# Side-chain swaps in an antibody Fv against a bacterial acyl carrier protein

The most distinctive residue of this site is the serine of the DSL motif, which in acyl carrier proteins normally bears the phosphopantetheine arm. An antibody Fv was modelled against the surface around this serine on a bacterial acyl carrier protein. All structures and effects described here are computed predictions, unverified by experiment.

Target sequence: MEQKIINILSEIKEDETLKNSLSSDSKIIDKVGLDSLQMINFILMVEEAFNIEIDYEEFDFDYLESINSFCNFLKAI

Starting Fv: VH: EVQLVESGGGLVQPGGSLRLSCAASGFTLRGYTIHWVRQAPGKGLEWLGEIWPLFGIIDYADSVKGRFTISADTSKNTAYLQMNSLRAEDTAVYYCARLYFSREELALDYWGQGTLVTVSS VL: DIQMTQSPSSLSASVGDRVTITCRASQDIRNYLAWYQQKPGKAPKLLIYSASSLESGVPSRFSGSGSGTDFTLTISSLQPEDFATYYCQQVRRLPLTFGQGTKVEIK

Predicted complex (target, then binder):
């Protein structure tokens, strides 16, 4: 799961070095940095990759604290 | 029904400040990006910036970066545009709009009615 | 930044005419293109999203086509209420950018 998230972030940022620099504890917001269109694309690619629907009304910013935190959120769906 | 209502426009002198409000109803503003767009008299549309409160995302057009500040108060379901160091070329109708997204759609689907800002001595 | 260029800047047409407006992006935006209608004194109204998808409540005489860099809005049979200015807009990358507009006048 974590490697798929890292690969998606690398594709969105158009930066292959992220595959080597990101890890389980990497902070998505602070370290990667996404604008709104990149965040939308990230969410949609994640929903497709894991066949899930994210409820934005119940979403919490803390879920993006790290790649590990985000994966834990996804597993709870 | 989804609505956006801008307010706070008016006449202001060059170098002055003004704060616009964008009150949302029919949806929870926190979960959507709110975009500010202006239109000078007889001219086209210019994107100014955005806020997505849920993710703490705020972005600005280069033309207003450093002078304008976008914020939101999710408890009031309202976004704000703080405009400082105003110039004559900032004279425009200011709109707020919601960006809707799904697997099929990405567009500014609802716009407010606009509020006129006139910067003149 | 992605520049959006519309053509023509204005046109006059009769009720019942087929009207075509083109929009060109300075780089590939896939299908991330919207069309808006704006009547005098009013806010823009979404017509077409994703280049070709019709927004709910928009008359079927409106259609959009294209992908990549070249896009077209077509009004198959112009009606009196279609007097307006039309804008294309890319939603591929920030900053969001609009075409300069096409003013449609009815004879």
């Amino acid at each position: 799961m974590e490697q798929k998230i890292i690969n998606i972030l690398s594709e969105i940022k158009e930066d292959e070095t992220l595959k080597n620099s990101l890890s389980s504890d990497s902070k998505i917001i602070d370290k990667v940095g996404l604008d709104s269109l990149q965040m939308i694309n990230f969410i949609l690619m994640v929903e497709e990759a894991f066949n899930i629907e994210i409820d934005y009304e119940e979403f919490d910013f803390d879920y993006l604290e790290s790649i590990n935190s985000f994966c834990n959120f996804l597993k709870a769906i | 029904e989804v609505q956006l209502v801008e307010s706070g426009g008016g006449l202001v002198q060059p170098g002055g400040s003004l704060r616009l409000s964008c009150a949302a109803s029919g949806f929870t503003l926190r979960g959507y990006t709110i975009h500010w767009v202006r239109q000078a008299p007889g001219k086209g549309l210019e994107w100014l910036g955005e806020i997505w409160p849920l993710f703490g995302i705020i972005d600005y057009a280069d033309s207003v970066k450093g002078r304008f500040t976008i914020s939101a108060d999710t408890s009031k379901n309202t976004a704000y545009l703080q405009m400082n160091s105003l110039r004559a070329e900032d004279t425009a109708v200011y709109y707020c709009a919601r960006l809707y997204f799904s697997r099929e759609e990405l567009a500014l689907d609802y716009w407010g009615q606009g509020t006129l800002v006139t910067v003149s001595s | 930044d992605i520049q959006m260029t519309q053509s023509p800047s204005s046109l006059s047409a009769s009720v019942g005419d087929r009207v075509t407006i083109t929009c060109r992006a300075s780089q590939d935006i896939r299908n991330y293109l919207a069309w808006y209608q704006q009547k005098p004194g009013k806010a823009p109204k979404l017509l077409i999203y994703s280049a070709s998808s019709l927004e709910s409540g928009v008359p079927s005489r409106f259609s959009g086509s294209g992908s990549g860099t070249d896009f077209t809005l077509t009004i198959s049979s112009l009606q009196p209420e279609d007097f307006a200015t039309y804008y294309c807009q890319q939603v591929r990358r920030l900053p969001l950018t609009f075409g300069q507009g096409t003013k449609v006048e009815i004879k």

Numbering runs sequentially along each chain. The prefixes H: and L: mark the antibody's heavy and light chains, and unprefixed residues belong to the target.

In the starting model, H:E50 hydrogen-bonded to the motif serine, S36. Other CDR-H2 residues and CDR-H3 covered a neighbouring hydrophobic surface that included M39, I40, I43, Y56 and F59, while CDR-L3 reached D35, L37 and E14. Each candidate was made from, and compared with, the best design up to that point, termed the reference.

## L:R93->K

Bearing the L:R93->K swap, the binder was predicted to bind with about unchanged strength. The CDR-L3 arginine had formed a salt bridge with E14, whereas the shorter lysine only grazed E14 and L37. The bridge therefore seemed to contribute little, and the reference stood.

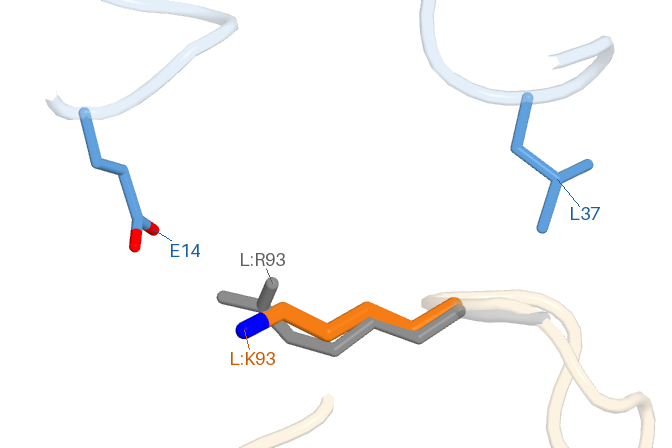
L:R93->K beside E14 and L37, with the old side chain in gray, the new one in orange and target residues in blue. Throughout, dashed lines are the polar contacts of just the one model drawn; a bond that most other predictions lack is treated as absent in the text.

## H:E50->H

Variant H:E50->H showed a predicted loss in affinity and was discarded. The CDR-H2 glutamate had hydrogen-bonded to both the side chain and the backbone of S36. Histidine lay against the serine and still bonded to it, but lost the backbone link, probably because an imidazole cannot offer the paired acceptor oxygens of a carboxylate. A new contact between H:F55 and F61 did not compensate.

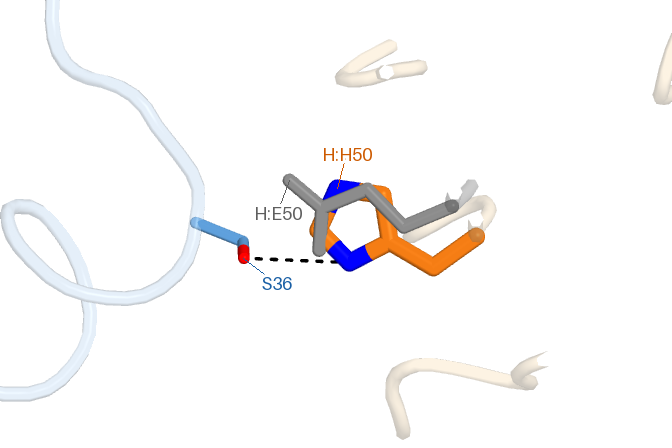
H:E50->H with target residue S36.

## H:L54->M

Checked in silico, H:L54->M looked neutral and was not retained. Leucine at this CDR-H2 position rested against Y56 and F59, and methionine did the same. These aromatic rings appeared to accept a branched or a flexible hydrophobic partner equally well.

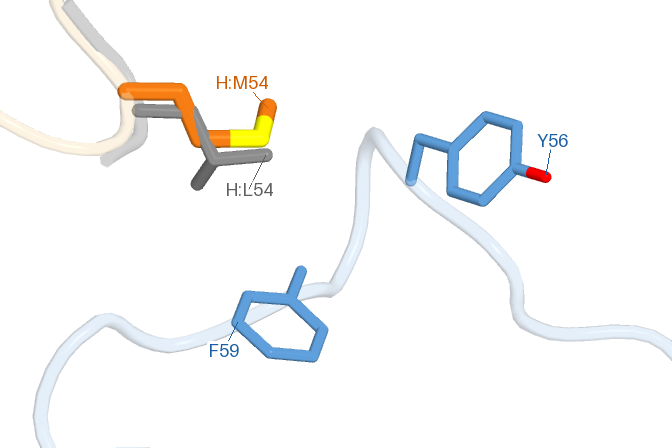
H:L54->M with target residues Y56 and F59.

## L:R93->L

With L:R93->L, the binder was expected to hold the target about as strongly as before. Leucine abolished the salt bridge to E14 and only brushed L37. Even the positive charge thus seemed dispensable, perhaps because water competes effectively with an ion pair at the rim of an interface. Arginine remained in the reference.

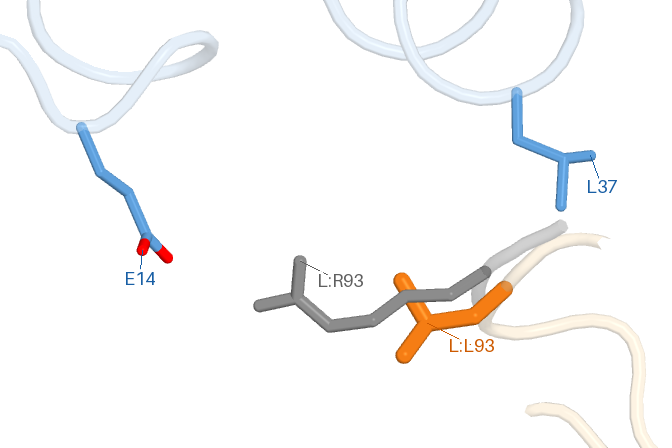
L:R93->L with target residues E14 and L37.

## L:L96->D

For variant L:L96->D, the model gave a loss in affinity, and the swap was dropped. Both residues made only marginal contact with L37 from CDR-L3, but with aspartate present, H:E50 lost its bond to the S36 backbone. The harm was plausibly indirect, with a new negative charge at the junction of the two chains disturbing the glutamate.

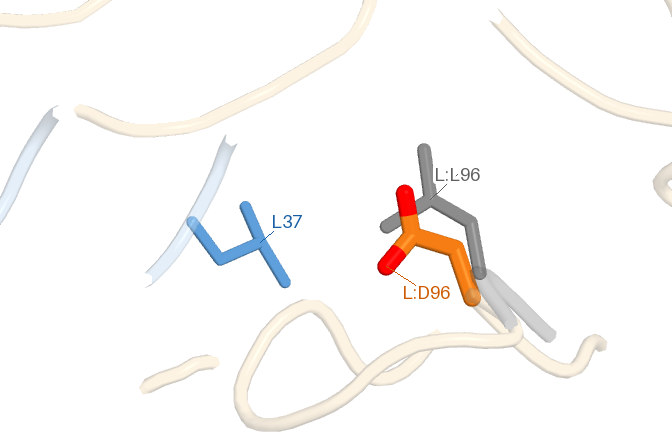
L:L96->D with target residue L37.

## H:G31->I

On computational testing, H:G31->I looked like an improvement, and it became part of the reference. Glycine at this CDR-H1 position had made no stable contact with the target. Isoleucine reached Y56 and E57, and the gain most likely came from laying a hydrophobic side chain against previously unused surface.

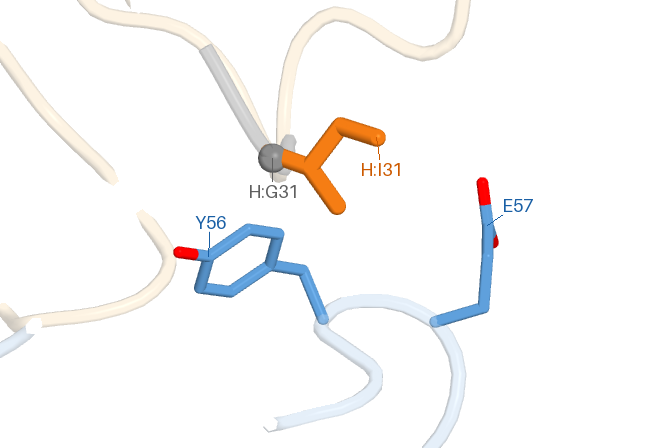
H:G31->I with target residues Y56 and E57.

## H:L99->M

Carrying H:L99->M, the binder had essentially the same predicted strength. The CDR-H3 leucine had lightly touched L37 and I40, while methionine made no lasting contact. Such slight contacts apparently mattered little, and leucine was kept.

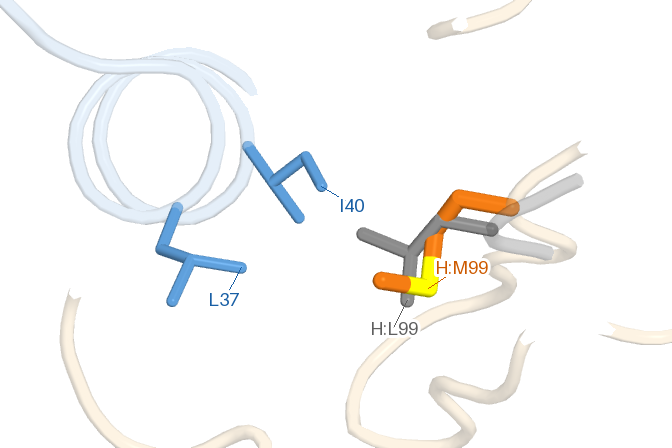
H:L99->M with target residues L37 and I40.

## H:F55->W

Variant H:F55->W lost affinity in the prediction and was set aside. The CDR-H2 phenylalanine sat among M39, I43, F59 and L64, and tryptophan met the same residues. However, the bond from H:E50 to the S36 backbone disappeared. The larger indole may have shifted the loop in fitting this hydrophobic pocket, without gaining a new partner.

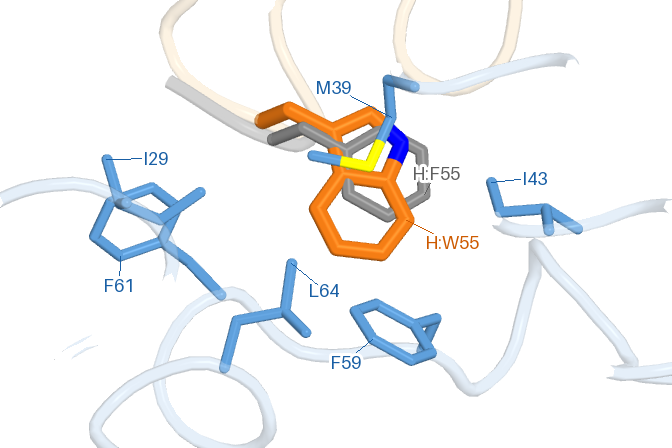
H:F55->W with target residues I29, M39, I43, F59, F61 and L64.

## L:R92->M

Assessed in the model, L:R92->M made no appreciable difference and was not adopted. Arginine and methionine alike only skimmed L37 from CDR-L3. Since neither engaged the target closely, removing the charge presumably had little to alter.

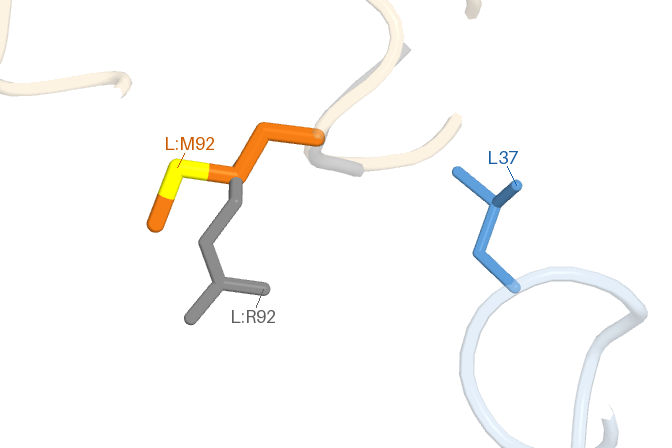
L:R92->M with target residue L37.

## H:T28->K

With H:T28->K in place, modelled binding was about as strong as that of the reference, which stood. The CDR-H1 threonine had scarcely reached E57, whereas lysine lay along it and formed a salt bridge. The cost of desolvating both charges and ordering a flexible side chain may have cancelled the benefit.

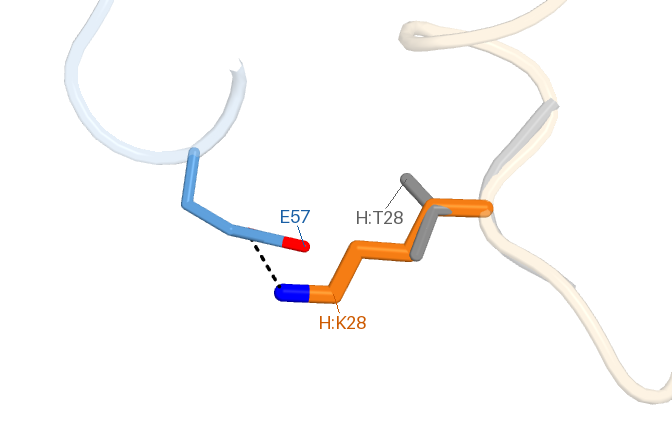
H:T28->K with target residue E57.

## H:D59->T

Variant H:D59->T showed no real change in computed affinity and was left behind. The CDR-H2 aspartate had been in faint contact with D35 and S36, and threonine grazed D35 alone. Removing an acid near another acid might have relieved repulsion, but the two were probably too loosely associated for this to matter.

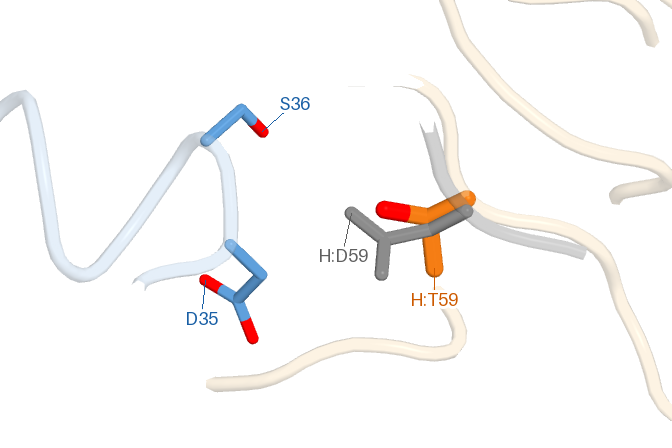
H:D59->T with target residues D35 and S36.

## L:L96->I

Checked in silico, L:L96->I appeared equivalent to the reference, so leucine stayed. Isoleucine gave up the marginal contact with L37 at no evident cost. This suggested that the earlier penalty for aspartate arose from its charge or polarity, and had little to do with L37.

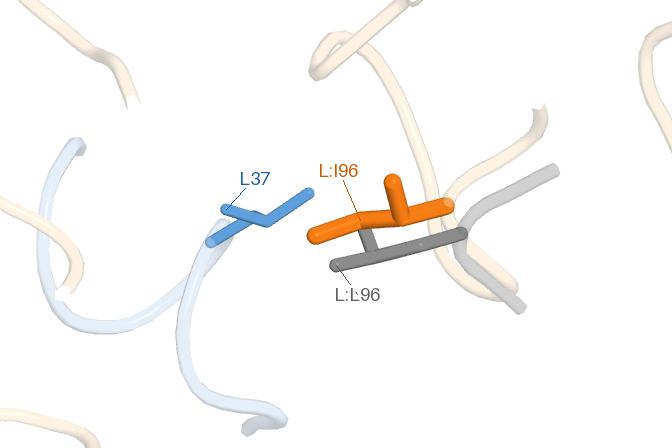
L:L96->I with target residue L37.

## H:F101->Y

Bearing H:F101->Y, the binder was predicted to bind about equally well. Tyrosine preserved the contacts of this CDR-H3 ring with I40 and Y56 and added a hydrogen bond to Y56, which H:W52 now also touched. The new bond may merely have replaced bonds to water. Phenylalanine was retained.

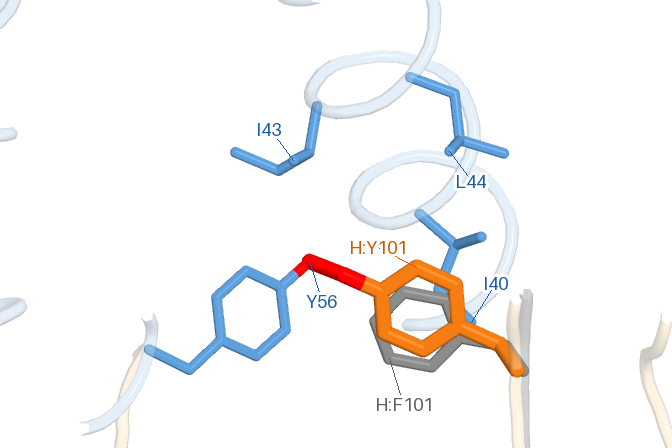
H:F101->Y with target residues I40, I43, L44 and Y56.

## H:T33->P

Variant H:T33->P gave a predicted gain in affinity and became the reference, with H:I31 carried along. The CDR-H1 threonine had only brushed S36, whereas proline fitted closely against it, although H:I57 lost its own contact with that serine. The compact ring probably suited the space, and it may also have stiffened the loop.

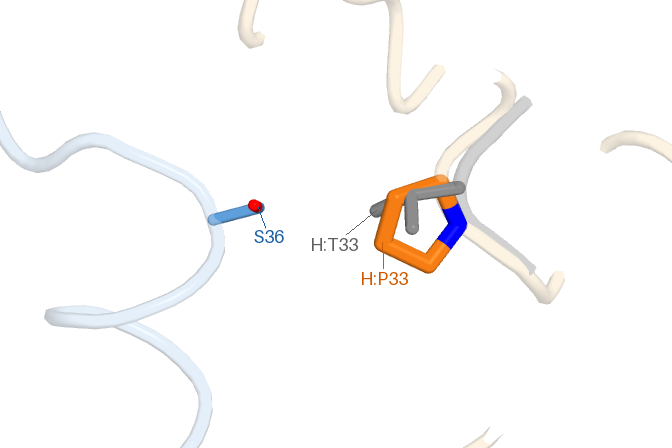
H:T33->P with target residue S36.

## H:L54->M, with H:I31 and H:P33 present

Evaluated in the model on this newer background, H:L54->M again looked neutral and was not kept. Methionine reproduced the leucine contacts with Y56 and F59, and H:L99 settled against I40. That addition brought no discernible benefit, consistent with the earlier indifference to contacts made by H:L99.

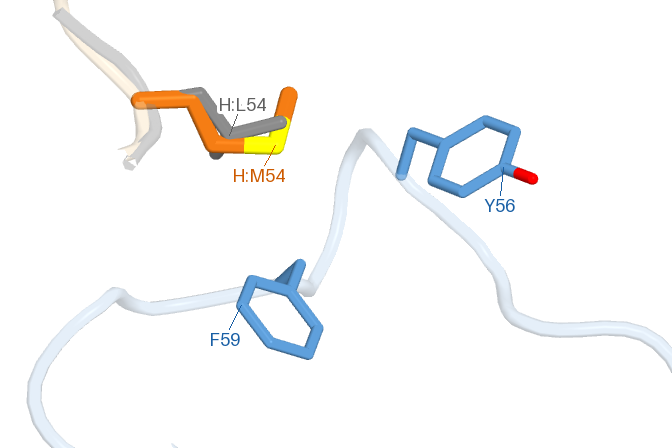
H:L54->M with target residues Y56 and F59.

## H:G56->R

Carrying H:G56->R, the binder was predicted to bind more strongly, and this candidate became the reference. The CDR-H2 glycine had hardly reached F61, while arginine lay against it. No salt bridge appeared, so the gain probably reflected coverage of the aromatic ring, possibly with a cation–π contribution.

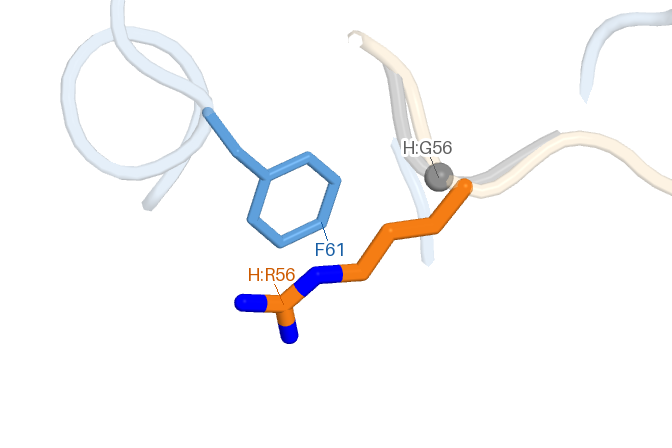
H:G56->R with target residue F61.

## L:R93->L, with H:I31, H:P33 and H:R56 present

Variant L:R93->L once more left computed affinity about the same, and the reference was unchanged. As before, a glancing contact with L37 replaced the salt bridge to E14. The heavy-chain swaps had evidently made this ion pair no more important.

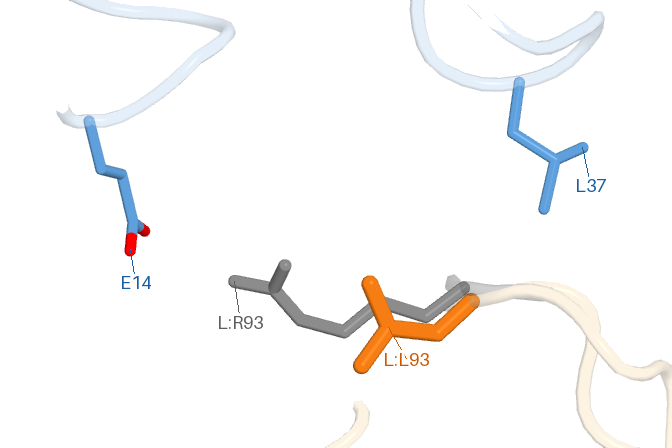
L:R93->L with target residues E14 and L37.

## The resulting design

The best design combined H:G31->I + H:T33->P + H:G56->R. It was predicted to bind far better than the starting Fv, and its interface was modelled with confidence.

Final Fv: VH: EVQLVESGGGLVQPGGSLRLSCAASGFTLRIYPIHWVRQAPGKGLEWLGEIWPLFRIIDYADSVKGRFTISADTSKNTAYLQMNSLRAEDTAVYYCARLYFSREELALDYWGQGTLVTVSS VL: DIQMTQSPSSLSASVGDRVTITCRASQDIRNYLAWYQQKPGKAPKLLIYSASSLESGVPSRFSGSGSGTDFTLTISSLQPEDFATYYCQQVRRLPLTFGQGTKVEIK

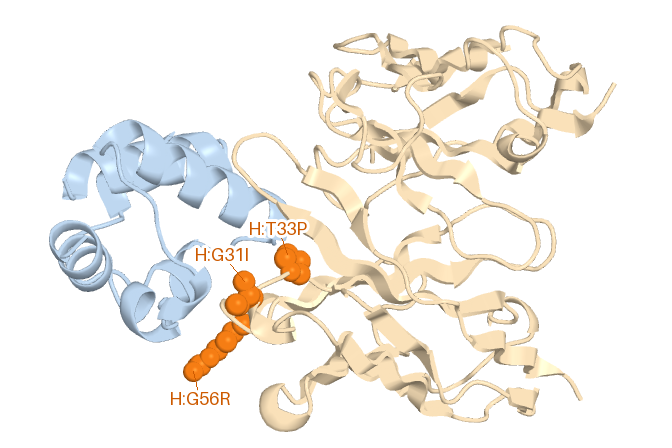
The whole final complex, with the target in pale blue, the binder in pale orange and the side chains that differ from the start as orange spheres.

## What the target asks of a binder

At S36, the predictions favored glutamate at H:50, bonded to both side chain and backbone, with the compact ring of H:P33 alongside. Every candidate predicted to bind less well had lost that backbone bond, although this association did not establish cause.

The adjacent hydrophobic surface favored well-fitted nonpolar side chains. Phenylalanine suited H:55, among M39, I43, F59 and L64. Leucine or methionine served at H:54 against Y56 and F59, and phenylalanine or tyrosine at H:101 against I40 and Y56. H:W52, H:I57, H:L106 and L:L94 completed the cover from D35 to I40, but were never varied. At the margins, the predictions favored replacing glycines with side chains that reached aromatic residues: isoleucine at H:31 for Y56, and arginine at H:56 for F61.

The model argued against histidine at H:50, the extra bulk of tryptophan at H:55 and aspartate at L:96, where leucine or isoleucine was tolerated. Salt bridges to E14 or E57 and an added hydrogen bond to Y56 offered no clear advantage. Overall, the predictions favored preserving the hydrogen bonding at S36 and extending close packing around it.